Researcher: The target is a GRAM domain-containing protein from teleost fish, possibly just one domain of it. The site lies along its strands and the neighbouring loops and helix, and the binder is a nanobody.

Target sequence: MALNRNHSQNGGVLINNGESVLRECKNVELSFTDFTSKTDLLKGTKKGSVYLTPYRMLFVSTNARDGLGSFMFPYYLMN

Starting nanobody: QVQLVESGGGLVQAGGSLRLSCAASGNLFSLASWGWYRQTPGSQRELVATIGRHRYGSAGNTNYVDSVKGRFTISGDNAKNTVYLQMSSLKPEDTAVYYCNLTEIIPLLRVKISYWGQGTQVTVSS

Here is the predicted structure of the unmutated complex.
Amino acid sequence: MALNRNHSQNGGVLINNGESVLRECKNVELSFTDFTSKTDLLKGTKKGSVYLTPYRMLFVSTNARDGLGSFMFPYYLMN
Amino acid sequence: QVQLVESGGGLVQAGGSLRLSCAASGNLFSLASWGWYRQTPGSQRELVATIGRHRYGSAGNTNYVDSVKGRFTISGDNAKNTVYLQMSSLKPEDTAVYYCNLTEIIPLLRVKISYWGQGTQVTVSS
Repeated sequence: MALNRNHSQNGGVLINNGESVLRECKNVELSFTDFTSKTDLLKGTKKGSVYLTPYRMLFVSTNARDGLGSFMFPYYLMN
Repeated sequence: QVQLVESGGGLVQAGGSLRLSCAASGNLFSLASWGWYRQTPGSQRELVATIGRHRYGSAGNTNYVDSVKGRFTISGDNAKNTVYLQMSSLKPEDTAVYYCNLTEIIPLLRVKISYWGQGTQVTVSS
């Protein structure tokens, strides 16, 4: 999992060259369930877009006031 | 892209009935649950009713806020990818914008993703 490493200065998603976006869902609200203490960045509801690639799920916030600009979870950690 | 479209709102006399509908388009990441919420100006959005993770219309996994129990019924139609809110015995305090919600819980990521409609106005006159 990575925080704040997958968004550009212009608000776009940052992925590897040649990595395709299989699915994009814009205008969603994302929140973390049962995430009991790691950081204030994960608290509350975030508005933005979710992206699926062959290797990971990403979220990019559309609200400049969110401390969480982006979130990334690679599929190999879902096991 | 997941999109939700509500319909069925309007003006109704106290004691009357309305049926709200919400149709979803697009693909979800996982199994989702439906909800209806309502909001009046100056207030936070209030949960009204929810129905289960598997989108069963009559599956028994319904939940209601106390103020609507016995008066409102949430149901679904999986073939139409649609959720309904049957509202009966309407009161002026039920006046609000009603929002449809789809919520996916992805347990391995510890993430909840919610999709919202644009809302439909319900006005109950005395």

Modeller: All the structures and outcomes here are computed, and none is measured. Numbering runs sequentially along each chain, with no antibody scheme. At the start, the binder's CDR3 pairs backbone to backbone with the target's E29, S31 and T33, while CDR1 lies near the target's R23.

Researcher: Take N27E/I113K. N27 in CDR1 makes a backbone hydrogen bond to the target's R23, and I113 in CDR3 rests on the target's V28. Is this design predicted to bind less well than the start?

Modeller: Yes, less well, and it has no reliable pose. A charged lysine probably sits poorly against valine, though either mutation could be responsible. The start remains the best design so far.

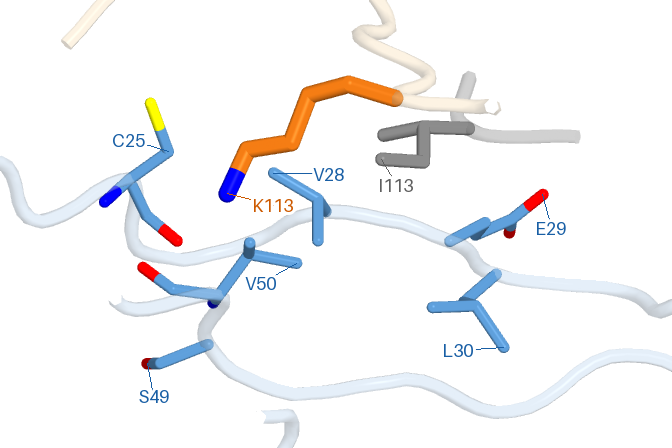
I113K laid onto the earlier pose near V28, L30 and V50, with the old side chain gray, the new one orange and target residues blue. Each close-up shows one of several predicted models, with close polar atoms joined by dashes; the description keeps to bonds found in a majority of the models.

Researcher: In CDR3, I106 grazes the target's M57, and K112 pairs with the backbone of the target's S31. Would I106N/K112G be a predicted step backward?

Modeller: No, more like standing still, so it isn't kept. N106 finds no lasting contact, and G112 preserves the S31 bond. That bond needs no side chain, which may explain the tolerance.

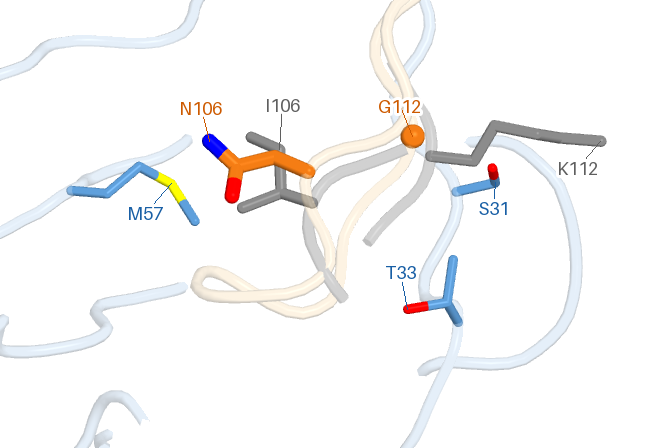
I106N/K112G with the target's S31, T33 and M57.

Researcher: L109 in CDR3 sits against the target's M57 and F73. What does L109K do to predicted binding strength?

Modeller: It decreases, and the mutation is dropped. No dependable pose emerges. Methionine and phenylalanine offer a greasy surface, where lysine would likely shed water with nothing to balance its charge.

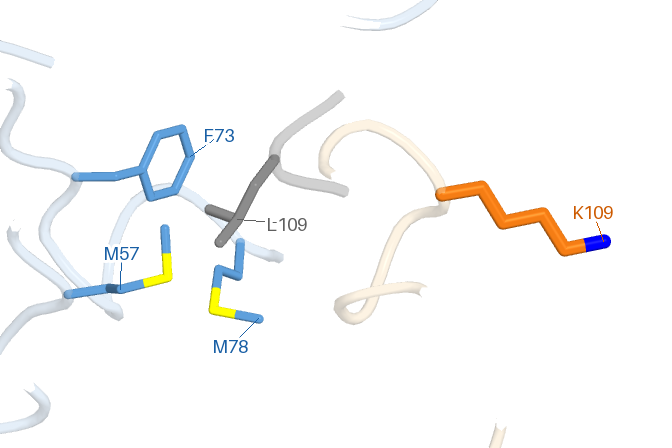
L109K laid onto the earlier pose near the target's M57, F73 and M78.

Researcher: I106V/L109Q changes that same leucine, along with the isoleucine that brushes the target's M57. Is it predicted to be affinity-enhancing, affinity-reducing or neutral?

Modeller: Affinity-reducing, so we leave it. The pose is again uncertain. Together with L109K, this suggests that even an uncharged polar group suits position 109 poorly, although I106V may contribute.

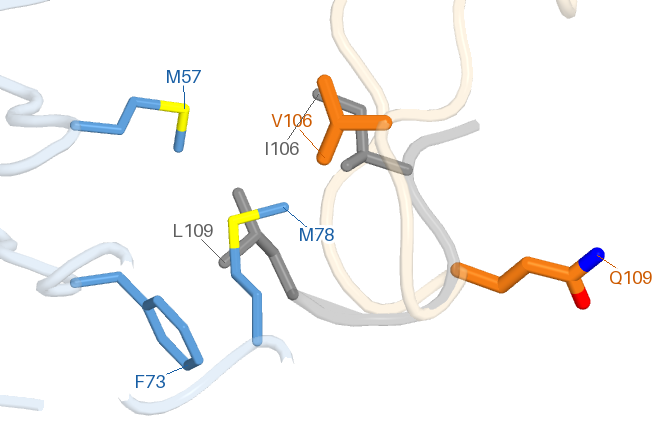
I106V/L109Q laid onto the earlier pose near the target's M57, F73 and M78.

Researcher: R110 in CDR3 hydrogen-bonds to the target's T33 through its backbone. Is R110T expected to bind less well?

Modeller: Yes, less well, and it is discarded. The binder has no convincing placement. Backbone bonds alone don't explain that, but arginine's long, positive side chain may suit the target's nearby D34.

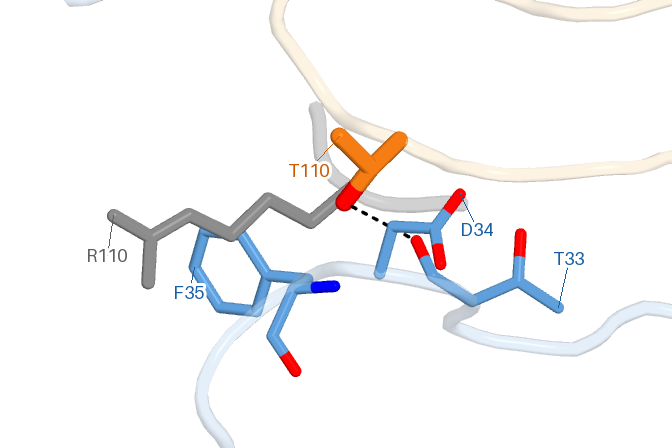
R110T with the target's T33, D34 and F35.

Researcher: S114 in CDR3 pairs with the backbone of the target's E29. Would S114K set predicted binding back?

Modeller: No, it stays about level and isn't adopted. The backbone bond survives, while the binder's Q1 loses the target's C25 and K26. Lysine forms no salt bridge with E29, so the charge seems to buy little.

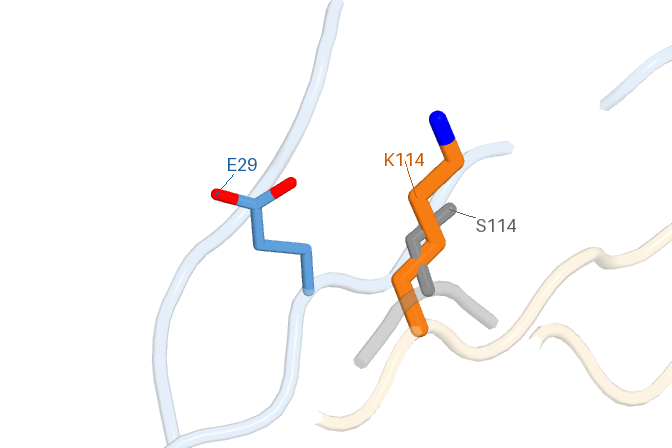
S114K beside the target's E29.

Researcher: F29 in CDR1 lies against the target's R23, C25, V50 and L52. How does F29D affect computed binding strength?

Modeller: It is essentially unaffected, and we stay with the start. D29 makes no stable contact, and the binder's N27 and L28 lose their bonds to the target's R23. Despite its broad footprint, CDR1 apparently contributes little here.

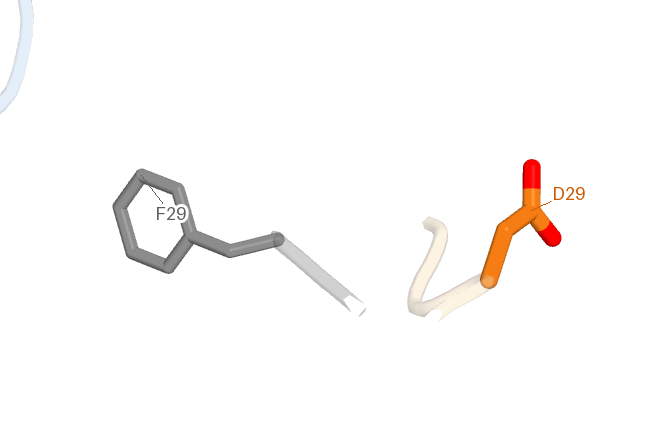
F29D with the old binder laid onto the new pose, and no target residue close enough to draw.

Researcher: In CDR3, L108 touches the target's M78, and K112 has its backbone bond to the target's S31. How would you classify the predicted effect of L108R/K112Q?

Modeller: Strongly affinity-enhancing, making it the best design so far. R108 lies against the target's L77, and Q112 retains the S31 bond. The binder's I106 gains the target's F73 and M78, and F29 also reaches M78, though some bonds to K26 and R23 go. Better packing around M78 may be the reason, but neither mutation can take the credit alone.

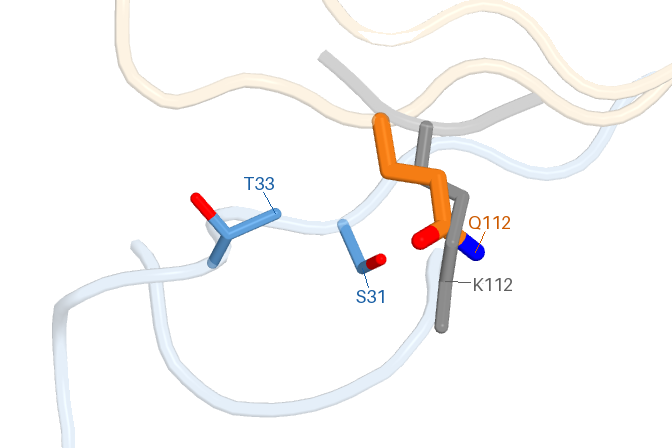
K112Q with the target's S31 and T33.

Researcher: On that design, E104 in CDR3 has no regular partner, and S114 pairs with the target's E29. Is E104Y/S114N predicted to bind less well?

Modeller: No, about as well, so neither is kept. Y104 reaches the target's M78, and N114 preserves the backbone bond. An added contact need not mean a net gain.

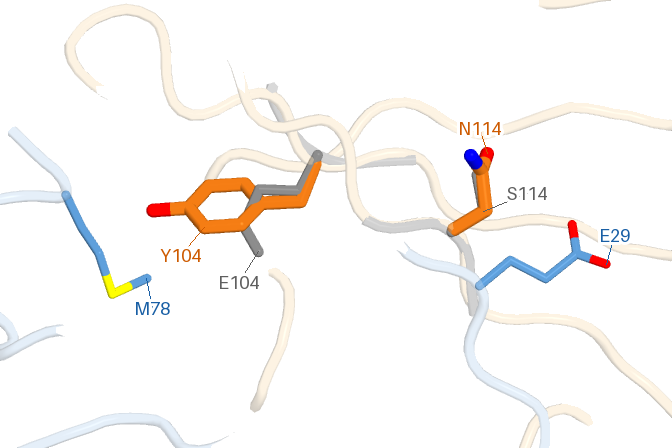
E104Y/S114N with the target's E29 and M78.

Researcher: R108 rests on the target's L77, with S114 still bonded to its E29. Would R108N/S114N be a step backward in the predictions?

Modeller: Yes, binding is expected to worsen, and the pair is dropped. N108 trades packing for a hydrogen bond to the backbone of L77, while N114 holds E29. Since S114N appeared in a neutral design, I suspect the shorter side chain at 108, though that isn't isolated.

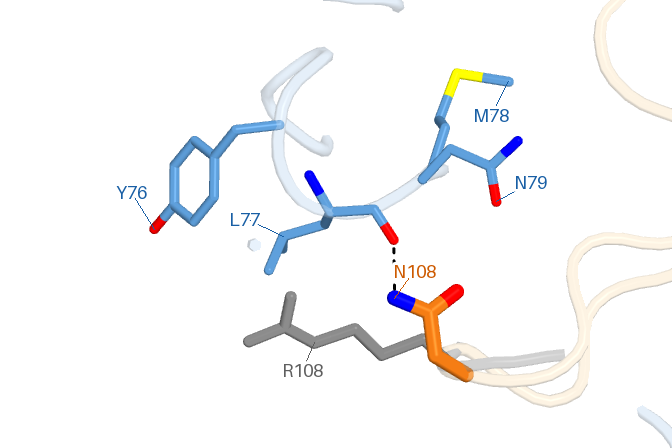
R108N with the target's Y76, L77, M78 and N79.

Researcher: What impact does S114M, at that backbone link to the target's E29, have on predicted binding strength?

Modeller: It increases, and this becomes the best design so far. The link persists. The binder's Y115 gains the target's V50, and F29 moves from the target's M57 and M78 to C25. Methionine adds no contact itself, so the benefit may be indirect, perhaps through favouring an extended strand.

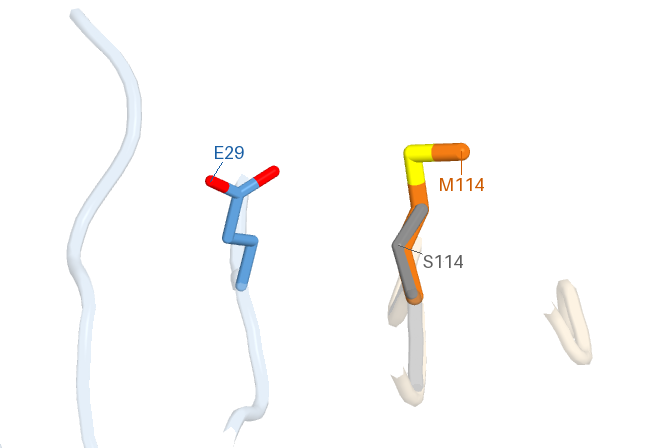
S114M beside the target's E29.

Researcher: Here I106 sits on the target's F73 and M78. R110 bonds to the target's T33 and also packs against its D34, forming a salt bridge. Is I106L/R110G predicted to enhance affinity, reduce it or do neither?

Modeller: To reduce it greatly, so it is rejected. L106 keeps both partners, and G110 keeps the T33 bonds but loses D34. That loss and glycine's flexibility are plausible causes, though I106L may share the blame.

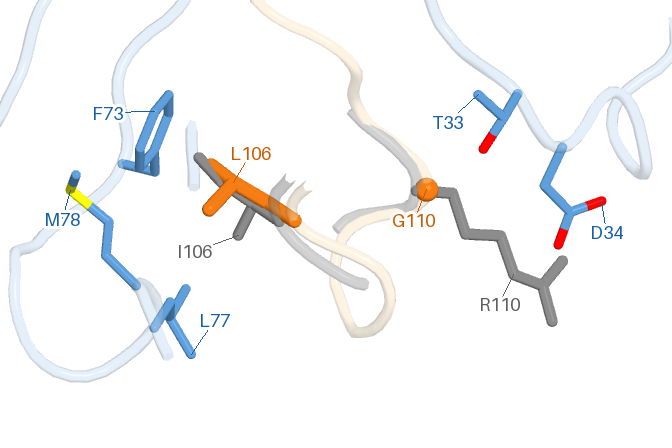
I106L/R110G with the target's T33, D34, F73 and M78.

Researcher: L28 in CDR1 touches the target's L52, and R110 holds its T33 and D34. Is L28Q/R110S expected to bind less well than the best design so far?

Modeller: Yes, far less well, and we don't keep it. Q28 comes away from the target, and the binder's I106 loses F73 and M78. S110 still meets T33 and D34 but cannot form a salt bridge. That again points toward arginine, without excluding L28Q.

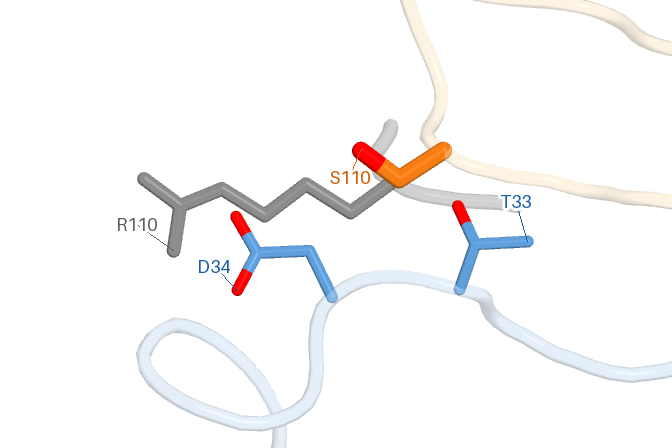
R110S with the target's T33 and D34.

Researcher: V111 in CDR3 nestles among the target's L30, F32 and F71. Would V111H be a predicted step backward?

Modeller: Yes, a large one, so valine stays. No trustworthy pose is found. Histidine is bigger and more polar, and probably fits badly among these hydrophobic side chains.

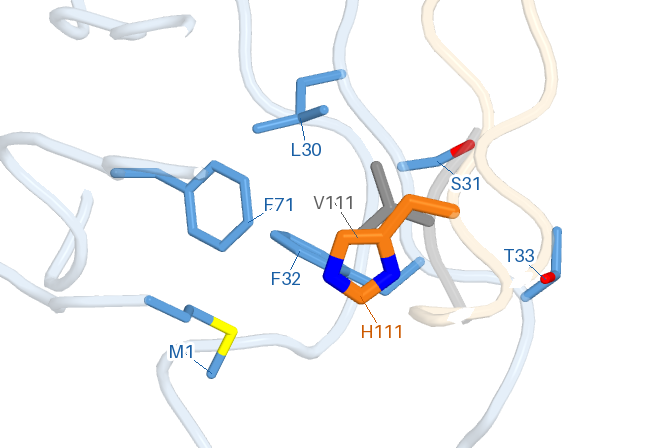
V111H with the target's L30, F32 and F71.

Researcher: Consider R110S/I113N. R110 grips the target's T33 and D34, and I113 now contacts its F73. What happens to modelled binding strength?

Modeller: It falls sharply, and the design is set aside. Its placement is unresolved. Losing the charge at 110 and putting an amide against an aromatic ring could both hurt, and I can't separate them.

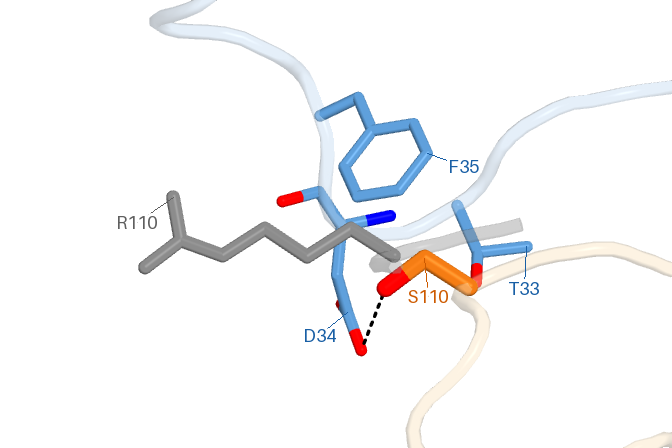
R110S with the target's T33, D34 and F35.

Researcher: L109 now lies on the target's F73 and L77, and Y115 in CDR3 covers its C25, V28 and V50. Which class does L109Q/Y115F fall into for predicted affinity?

Modeller: Strongly affinity-reducing, so it isn't carried forward. Q109 touches the target's M1 and F73 but loses L77, as does the binder's R108. F115 keeps C25 and V28 but loses V50. This fits a preference for a nonpolar residue at 109, though removing the tyrosine hydroxyl may also matter.

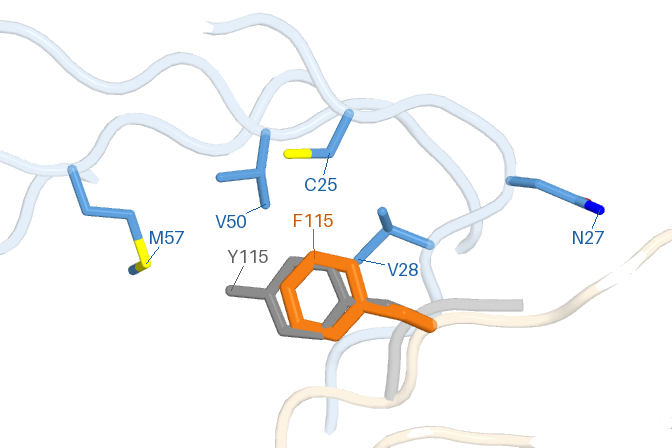
Y115F with the target's C25, V28 and V50.

Researcher: F29 now touches the target's C25, while H54 in CDR2 has no consistent contact. Is F29P/H54R predicted to bind less well?

Modeller: No, it is predicted to bind better, and becomes the best design so far. The pose shifts, with P29 only grazing the target's R23 and R54 still unengaged. The binder's E104 gains a salt bridge with R23, L109 reaches the target's L52, and Q1 bonds to its K26, while V2 loses its hold around E24. The repositioning may explain the gain, but which mutation drives it is unclear.

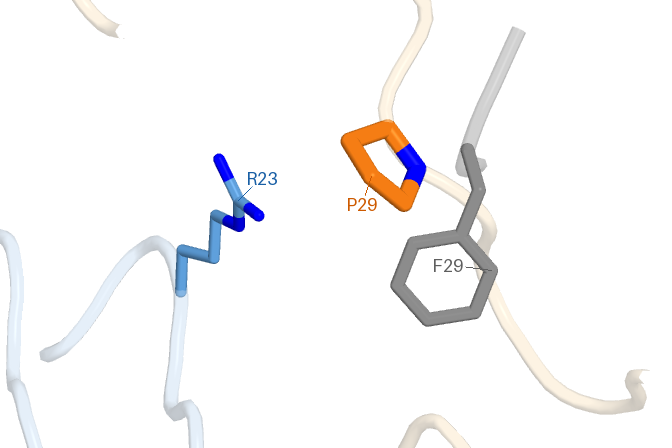
F29P near the target's R23, with the old binder laid onto the new pose.

Researcher: With P29 skimming the target's R23 and M114 paired with its E29, would P29F/M114A move predicted binding backward?

Modeller: Yes, a long way, and it is dropped. The pose shifts again. F29 lands on the target's Y75 and M78, and A114 keeps the backbone bond, but the E104 salt bridge and Q1's hold on K26 disappear. The pair undoes changes from two favourable designs, so either could be costly.

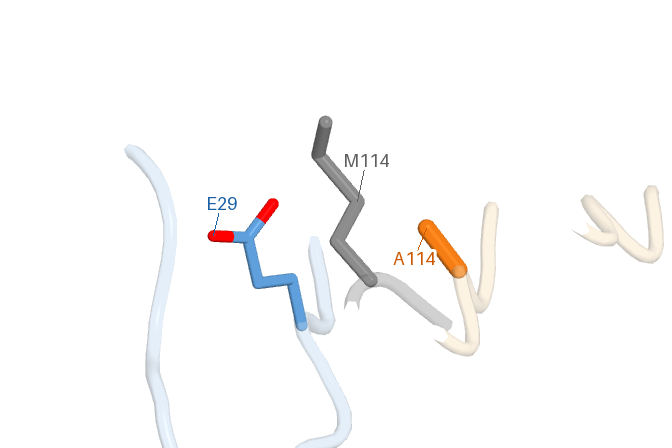
M114A beside the target's E29.

Researcher: In the best design so far, I113 packs against the target's V28 and V50. What is the predicted impact of I113T?

Modeller: Binding strength is predicted to drop steeply, so isoleucine stays. There is no credible pose. Threonine is similarly branched but smaller and polar, which suggests these valines need a substantial hydrophobic partner, consistent with the lysine and asparagine designs.

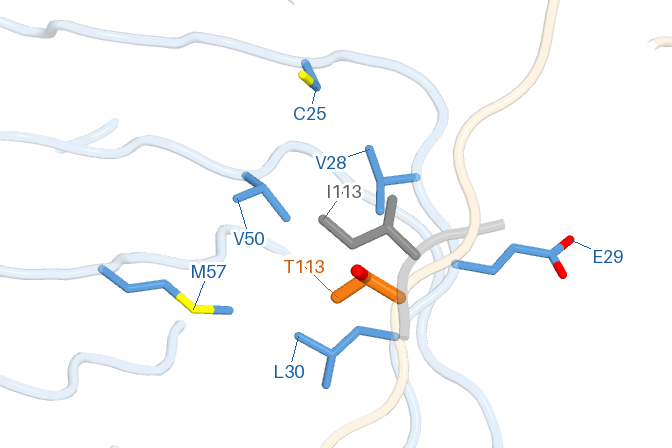
I113T with the target's V28, L30, V50 and M57.

Researcher: Which design comes out best overall?

Modeller: The one carrying F29P/H54R/L108R/K112Q/S114M. It is predicted to bind far better than the start, with a confidently modelled interface.

Its sequence is: QVQLVESGGGLVQAGGSLRLSCAASGNLPSLASWGWYRQTPGSQRELVATIGRRRYGSAGNTNYVDSVKGRFTISGDNAKNTVYLQMSSLKPEDTAVYYCNLTEIIPRLRVQIMYWGQGTQVTVSS

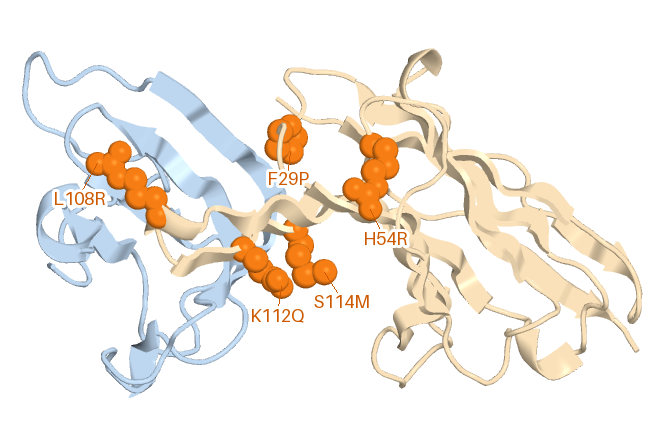
The whole final complex, with the target pale blue, the binder pale orange and side chains that differ from the start as orange spheres.

Researcher: What does this target want from a binder?

Modeller: The predictions favour a CDR3 strand whose positions 110, 112 and 114 pair with the backbone of the target's T33, S31 and E29. Hydrophobic side chains alternate with them: L109 on the target's L52, Y75 and M78, V111 on its L30, F32 and M57, and I113 on its V28 and V50. The binder's Y115 covers the target's C25 and V28, W116 meets its E29, and E104 pairs with its R23.

Arginine is favoured at 110, beside the target's D34, although that salt bridge is absent from the final pose. Position 114 tolerates several side chains, with methionine preferred. R108 with Q112, and P29 with R54, are supported as pairs, and a large residue at 29 appears unnecessary. Above all, the predictions favour keeping R110 and avoiding polar or charged side chains at 109, 111 and 113.